The binder in this story covers a largely helical face of its target, an HTH arsR-type domain-containing protein from a marine sediment metagenome. That surface mixes hydrophobic and charged side chains and runs into a short loop.

Target sequence: MIEEGNVYNEKIPQEEIEKVIDNAVNTEFVRKLIVSCLKEKPQSCTDIADKIEVPSALVLSHLSYLRRKNIIDVDRVKERVPYYKII

The starting design, a 91-residue minibinder: SSKNEKAIRSLIKKFFALLKRLKKILKNPKKSSPKTIDEILDAMLKIYKKILALFRKYPKDRAKVIPDSKKPKSILNLMLRGAFLAEQANQ

Structure prediction before any mutation:
């Protein structure tokens, strides 16, 4: 009765599983959407955010991830604004 | 309601039907394959882009579908900004 899904004895609350799934779907969908924009042409974080109607802070965090994974890179910096490209 | 409004609402319905299907698959990981998940995400992506294109072309119909809150979204924002997902994640 005191055993509340800790110590990883395989008792994880269902709502935490649903949160993980919801976050994974949102993350994967937004990342695919960003990549699809960059397949059309190199773009800045703000260009992408405006096009897909996602806040630029969230887009920036995903761009940082995609860059760390070598999926995208900076194409050029124009007037101190980075424009990203698919590698 | 106009013909364009109905078309937009139909696309939104299809988007959320795919989302429900994807979440159901992910709740049973042994039944999911990476290829199937990717195909559903690609279908959702195509529908989302169509919705955004229609919103840009028909701003009056956008306003009917997403009543004047700050930015688009009762349905799409729940998906993309994770209002539904963030509510789950914040718990």
């Amino acid at each position: 009765m005191i055993e509340e899904g800790n110590v990883y004895n395989e008792k994880i609350p269902q709502e935490e599983i649903e949160k993980v799934i919801d976050n994974a779907v949102n993350t994967e969908f937004v990342r695919k959407l960003i990549v699809s924009c960059l397949k059309e042409k190199p773009q800045s974080c703000t260009d992408i955010a405006d096009k897909i109607e996602v806040p630029s802070a969230l887009v920036l965090s995903h761009l940082s991830y995609l860059r760390r994974k070598n999926i995208i890179d900076v194409d050029r910096v124009k007037e101190r604004v980075p424009y990203y490209k698919i590698i | 309601s106009s013909k364009n409004e109905k078309a937009i609402r139909s696309l939104i319905k299809k988007f959320f039907a795919l989302l429900k299907r994807l979440k159901k698959i992910l709740k049973n990981p042994k039944k999911s394959s990476p290829k199937t998940i990717d195909e559903i995400l690609d279908a959702m992506l195509k529908i989302y882009k169509k919705i955004l294109a229609l919103f840009r072309k028909y701003p009056k119909d956008r306003a009917k579908v997403i009543p004047d809150s700050k930015k688009p979204k009762s349905i799409l924002n729940l998906m993309l900004r994770g209002a539904f997902l963030a509510e789950q994640a914040n718990q």

Every structure here, and every gain, loss or tie, is a computational estimate rather than a measurement. A script picks the swaps, and each variant is built on and compared with the best design so far, the incumbent. Residues belong to the binder unless labelled as the target's.

## Variant 1: Y48 and the far end

We begin with Y48H, M79V, L80F and Q88A. Y48, in helix 2, rests on target F29 and L33 and hydrogen-bonds to the backbone of target I52. L80 grazes target N26, and the other two make no lasting contact.

Were the binder to take these on, the predicted result would be about the same binding. H48 keeps the packing without the hydrogen bond, while F80 reaches target V25, so a loss and a gain may cancel.

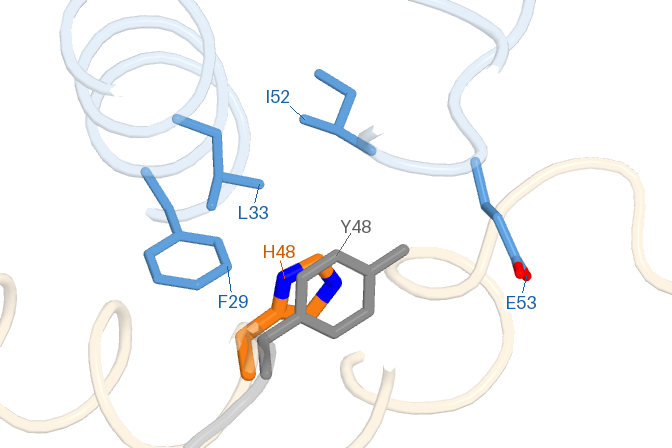
Y48H beside target F29, L33 and I52, with the old side chain gray, the new one orange and target residues blue. These views use one predicted model apiece and draw its polar contacts as dashes; the discussion ignores those that don't recur across predictions.

## Variant 2: a loop and helix 4

K30S changes a loop and N77P changes helix 4, both at positions without steady target contact. I'd call the pair neutral for predicted binding. Neither new residue engages the target either.

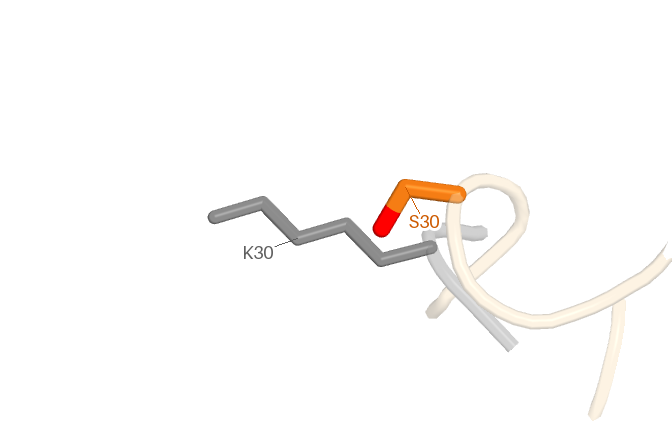
K30S, with no target residue near enough to draw.

## Variant 3: three aliphatic residues

Next come I12A, L26A and L45I. In helix 1, I12 is off the interface and L26 touches target I21. L45, in helix 2, lies against target K32, L33 and S36.

Applied to this binder, the trio is predicted to be beneficial, and it becomes the incumbent. A26 still touches target I21, while I45 trades target S36 for F29. Isoleucine's branch near the backbone may suit that hydrophobic patch, though no swap is isolated.

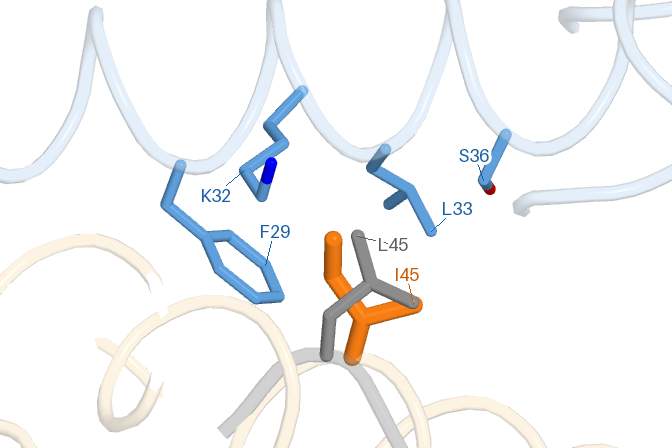
L45I among target F29, K32, L33 and S36.

## Variant 4: positions 7 and 32

A7K and S32N replace small residues in helices 1 and 2, neither holding the target. Carrying them, the binder is expected to be no different from the incumbent. The longer side chains find no partner on the target.

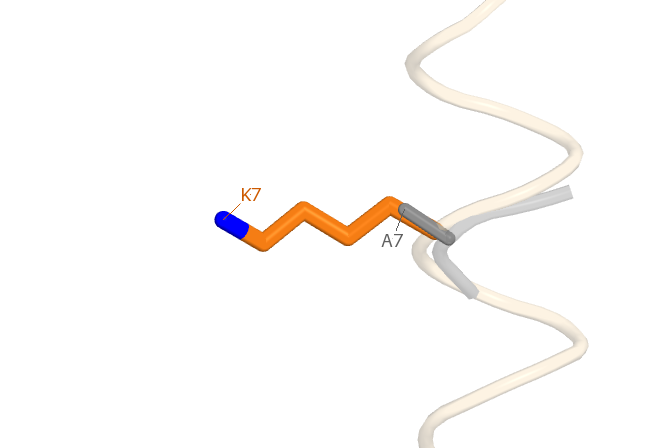
A7K, with no target residue in range.

## Variant 5: M44, Y48 and S74

This variant combines M44V, Y48N and S74N. M44 and Y48 both lean on target F29, with Y48 also reaching target L33 and I52. S74 skims the target's E53–P55 loop.

Were these adopted, the prediction would be a large loss of binding. No reliable bound structure emerges. Shortening two side chains around target F29 plausibly leaves its ring poorly covered.

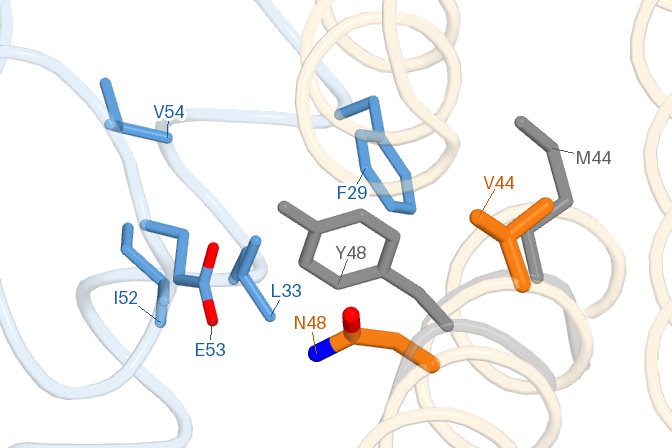
Y48N and M44V near target F29, L33 and I52, overlaid on the incumbent's pose.

## Variant 6: along the hydrophobic strip

The swaps are F15M, I45N, Y48F and L52K. F15, I45 and Y48 all meet target F29, and L52 sits against target I52 and E53.

I'd call this set a heavy loser for predicted binding, with no convincing placement on the target. It probably hurts to put an amide and a charge into hydrophobic contacts. Phenylalanine also lacks tyrosine's hydrogen-bonding hydroxyl, but the blame can't be divided.

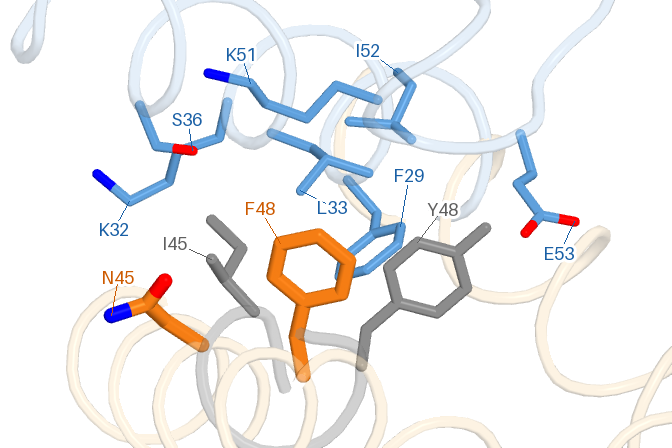
Y48F and I45N near target F29, K32, L33 and I52, overlaid on the incumbent's pose.

## Variant 7: two loops and N77

I66F and A83I enlarge loop residues, joined by N77P. None of these positions has a steady hold on the target. Together they are predicted to be neutral. The added hydrophobic bulk makes no lasting contact across the interface.

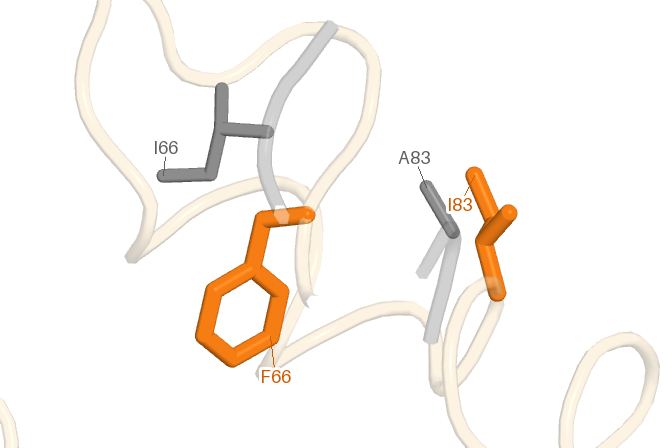
I66F and A83I, with no target residue close enough to show.

## Variant 8: two lysines

Here we have K23N and K49L. K23 lies along target I21, D22 and V25, forming a salt bridge with that aspartate. K49 touches target L33, hydrogen-bonds to target S36 and pairs with target E40.

Carrying both, the design is predicted to be a far weaker binder than the incumbent. It shifts position: N23 only brushes target V20, and L49 retains just target L33. Losing lysine's reach and charge at one or both sites may be responsible.

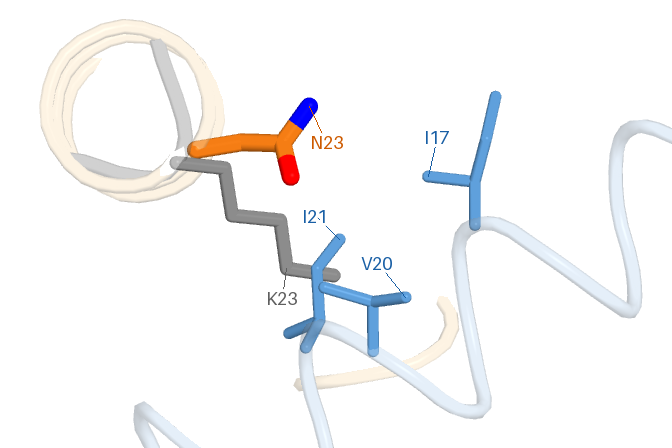
K23N near target I17, V20 and I21, with the old binder overlaid on the new pose.

## Variant 9: a leucine and three charges

K49L returns with L22A, E39K and D61L. K49 still has its links to target L33, S36 and E40, L22 rests on target V25, and E39 and D61 have no steady partners.

Were the binder to accept all four, the expected result would be improved binding, so they go forward. L49 keeps its contact with target L33, a natural match for leucine, while A22 only grazes target V25. K23 now hydrogen-bonds to target N26, and K27 takes over the salt bridge to target D22. No swap earns sole credit, but tolerating K49L here casts suspicion on K23N in variant 8.

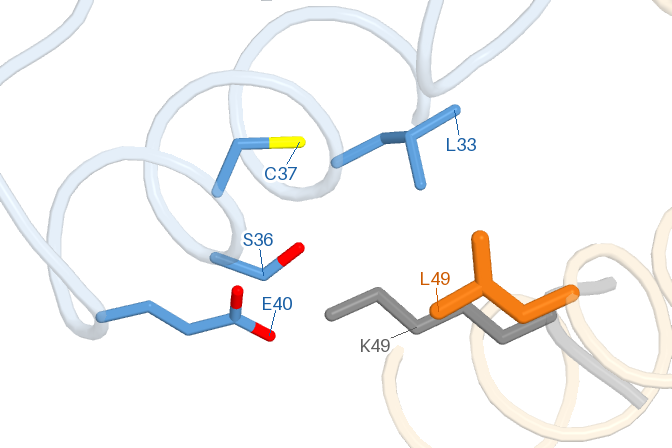
K49L beside target L33, S36 and E40.

## Variant 10: a swap in each helix

Now try K23S, M44F, R62H and S74K. K23 spans target D22, V25 and N26, and M44 touches target F29. R62 forms a salt bridge with target E53, which S74 brushes.

I'd call these a big predicted loser, and no trustworthy complex forms. Serine probably can't match K23's reach, and a rigid ring may fit poorly at 44, though the other swaps could contribute.

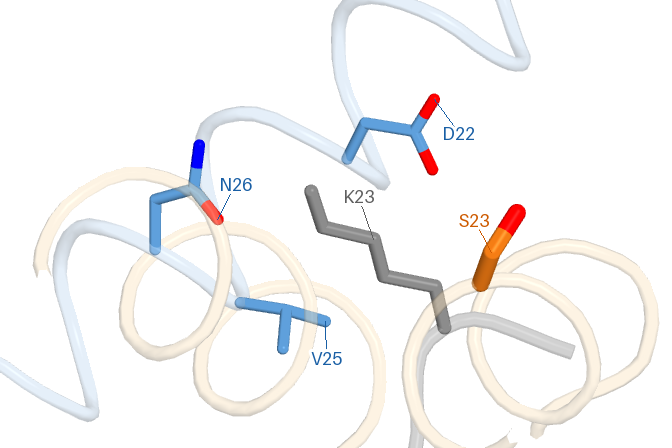
K23S near target D22, V25 and N26, overlaid on the incumbent's pose.

## Variant 11: I45 and three others

The set is L19I, I45G, R62K and I75T. I45 nestles against target F29, K32 and L33. L19 grazes target V25 and N26, while R62 pairs with target E53 and I75 skims it.

Applied here, the set is predicted to be detrimental. K62 preserves the salt bridge and T75 adds a hydrogen bond to target E53's backbone, but I19 loses touch and G45 hardly meets the target. Glycine removes packing and tends to loosen helices, making it the likeliest culprit.

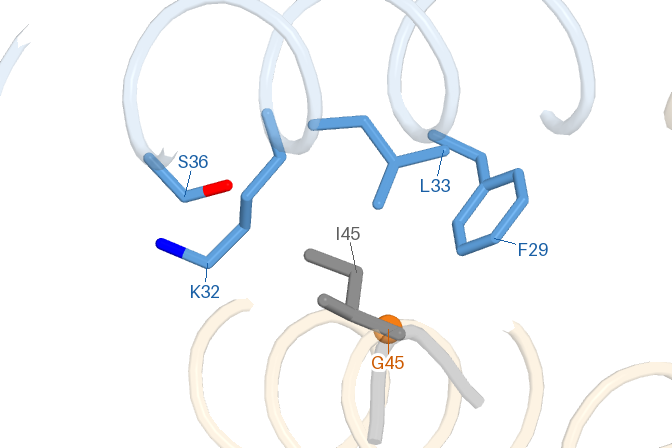
I45G facing target F29, K32, L33 and S36.

## Variant 12: two rings and a leucine

F15W, Y48L and L52G alter both aromatics on target F29, plus the leucine against target I52 and E53. With them, the binder is expected to be much weaker than the incumbent.

The binder moves. W15 and L48 still reach target F29, but position 48 loses target L33 and I52, G52 has no steady contact, and R56 drops its hydrogen bonds to the target backbone. Helix 2 seems to need more bulk here.

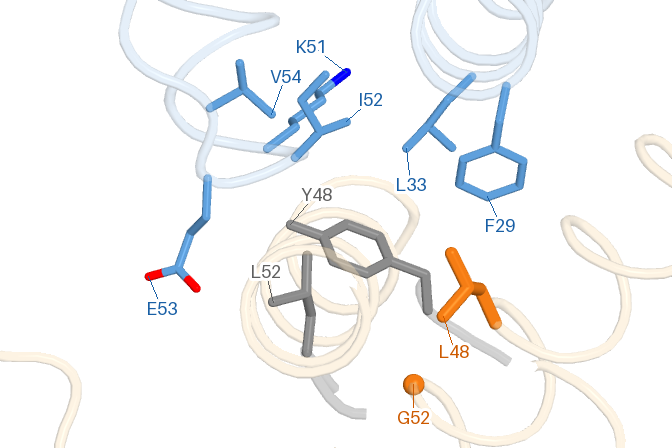
Y48L and L52G opposite target F29, L33, I52 and E53.

## Variant 13: one face of helix 2

This one makes M44K, Y48H, L52V and I75M. M44, Y48 and L52 form a ridge running from target F29 to I52 and E53, where I75 makes slight contact.

Were the binder to take these on, modelled binding would fall sharply. The pose changes, although H48 keeps the backbone hydrogen bond. V52 loses target I52, and K44 brings a charge beside target F29, either of which could spoil the hydrophobic fit.

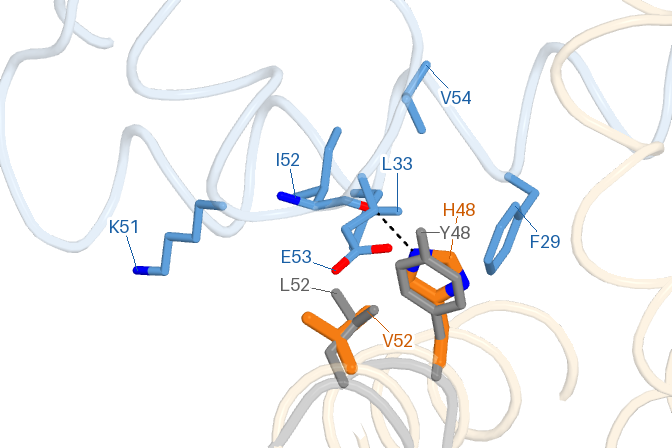
Y48H and L52V beside target F29, L33, I52 and E53.

## Variant 14: the aspartate pair

D38Y and D42P replace two salt-bridge partners of target K32, while L52I reshapes the residue on target I52 and E53.

I'd call the combination neutral for predicted binding. Both bridges vanish, while isoleucine preserves leucine's contacts. The bridges may be worth little because water competes for such charges.

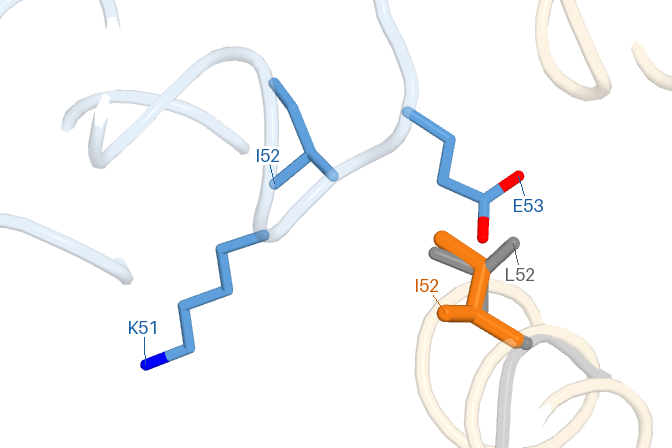
L52I next to target K51, I52 and E53.

## Variant 15: positions 26 and 48

A26L restores a leucine where alanine skims target I21 and V25. Y48E replaces the ring on target F29, L33 and I52.

The pair is predicted to be strongly detrimental. In a shifted pose, L26 meets target I21, but E48 keeps only target F29 and loses the hydrogen bond. The starting design already had L26, so a carboxylate on a hydrophobic patch is the more plausible cause.

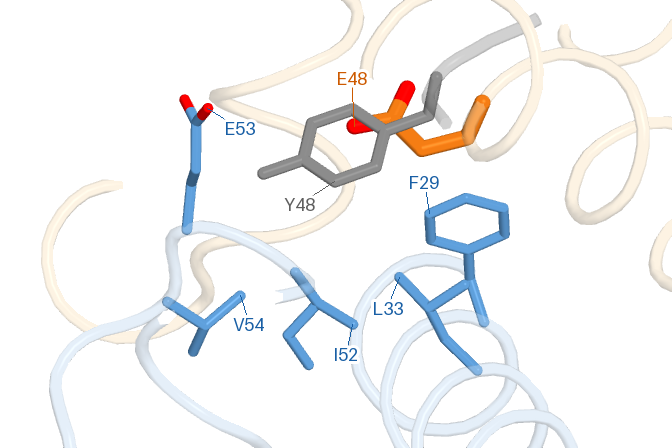
Y48E near target F29, L33 and I52.

## Variant 16: F15, D38 and Y48

F15M and Y48H change the rings on target F29, and D38S changes a partner of target K32. Carrying these, the binder is predicted to be weaker than the incumbent.

S38 hydrogen-bonds to target K32 and H48 keeps its packing and hydrogen bond, but M15 loses target F29. Since earlier variants tolerate histidine at 48 and the loss of D38, the missing F15 ring is my leading suspect.

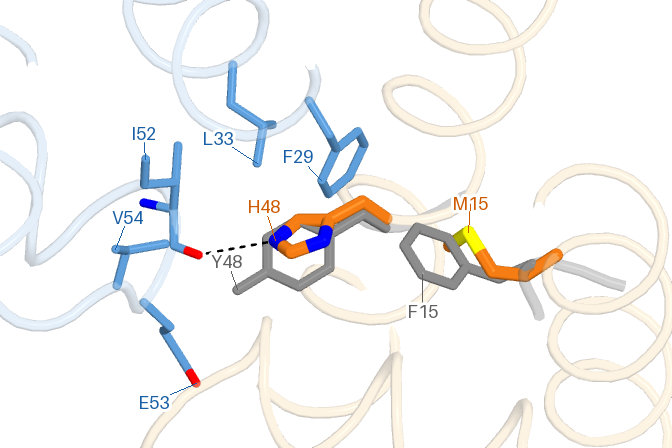
Y48H and F15M around target F29, L33 and I52.

## Variant 17: within helix 4

S74D and N77P both fall in helix 4, where S74 brushes target E53 and N77 has no steady contact. Were the binder to adopt them, the computed result would be better binding, and both are kept.

Neither new residue holds the target. Instead P72 settles on target E53 and K73 on target P55, while R62 loses its salt bridge and L76 sheds some packing. The swaps may reposition the start of the helix, though the contacts don't show how. N77P appears in two neutral variants, hinting at S74D or the pairing.

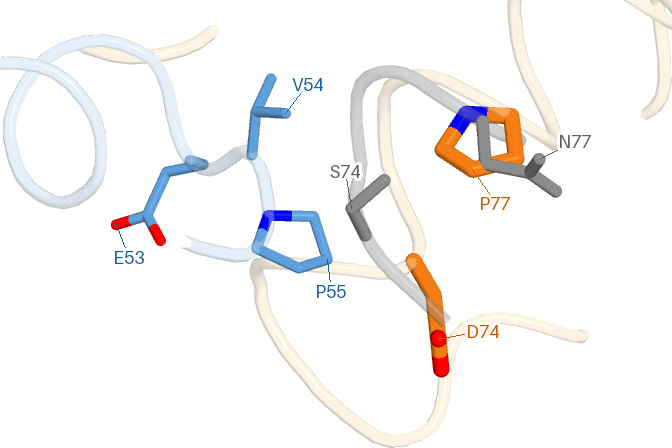
S74D and N77P near target E53, V54 and P55.

## What this target wants

The best design is variant 17, predicted to bind far better than the start, with a confidently modelled interface. It carries I12A, L22A, L26A, E39K, L45I, K49L, D61L, S74D and N77P.

Final sequence: SSKNEKAIRSLAKKFFALLKRAKKIAKNPKKSSPKTIDKILDAMIKIYLKILALFRKYPKLRAKVIPDSKKPKDILPLMLRGAFLAEQANQ

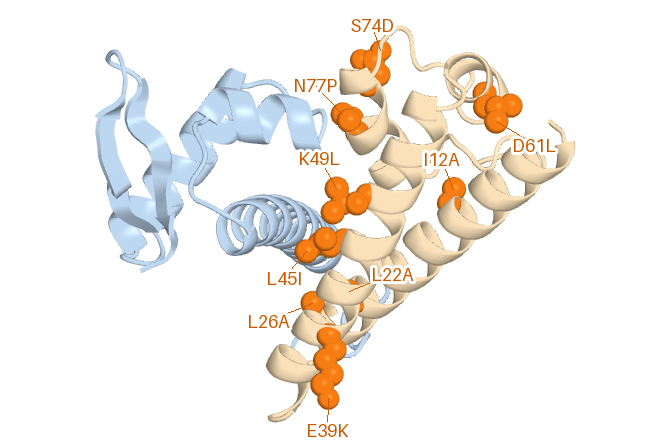
The final complex, with the target pale blue, the binder pale orange and side chains changed from the start as orange spheres.

Because swaps come in groups, the lessons are inferences. The predictions favor hydrophobic cover for target F29, L33 and I52: phenylalanine at 15, methionine at 44, isoleucine at 45, and leucine or isoleucine at 52, supported by L41 and L49. At 48 they favor tyrosine, which both packs and hydrogen-bonds to the target backbone, with histidine tolerated in one setting.

At the edges, they favor a long lysine at 23, working alongside K27 near target D22. R56, P72 and K73 surround target E53 in the final model, while the salt bridges to target K32 look dispensable. The computed losses argue against shortening K23, introducing glycine at 45 or 52, or placing charges and small polar side chains along the ridge formed by 44, 45, 48 and 52.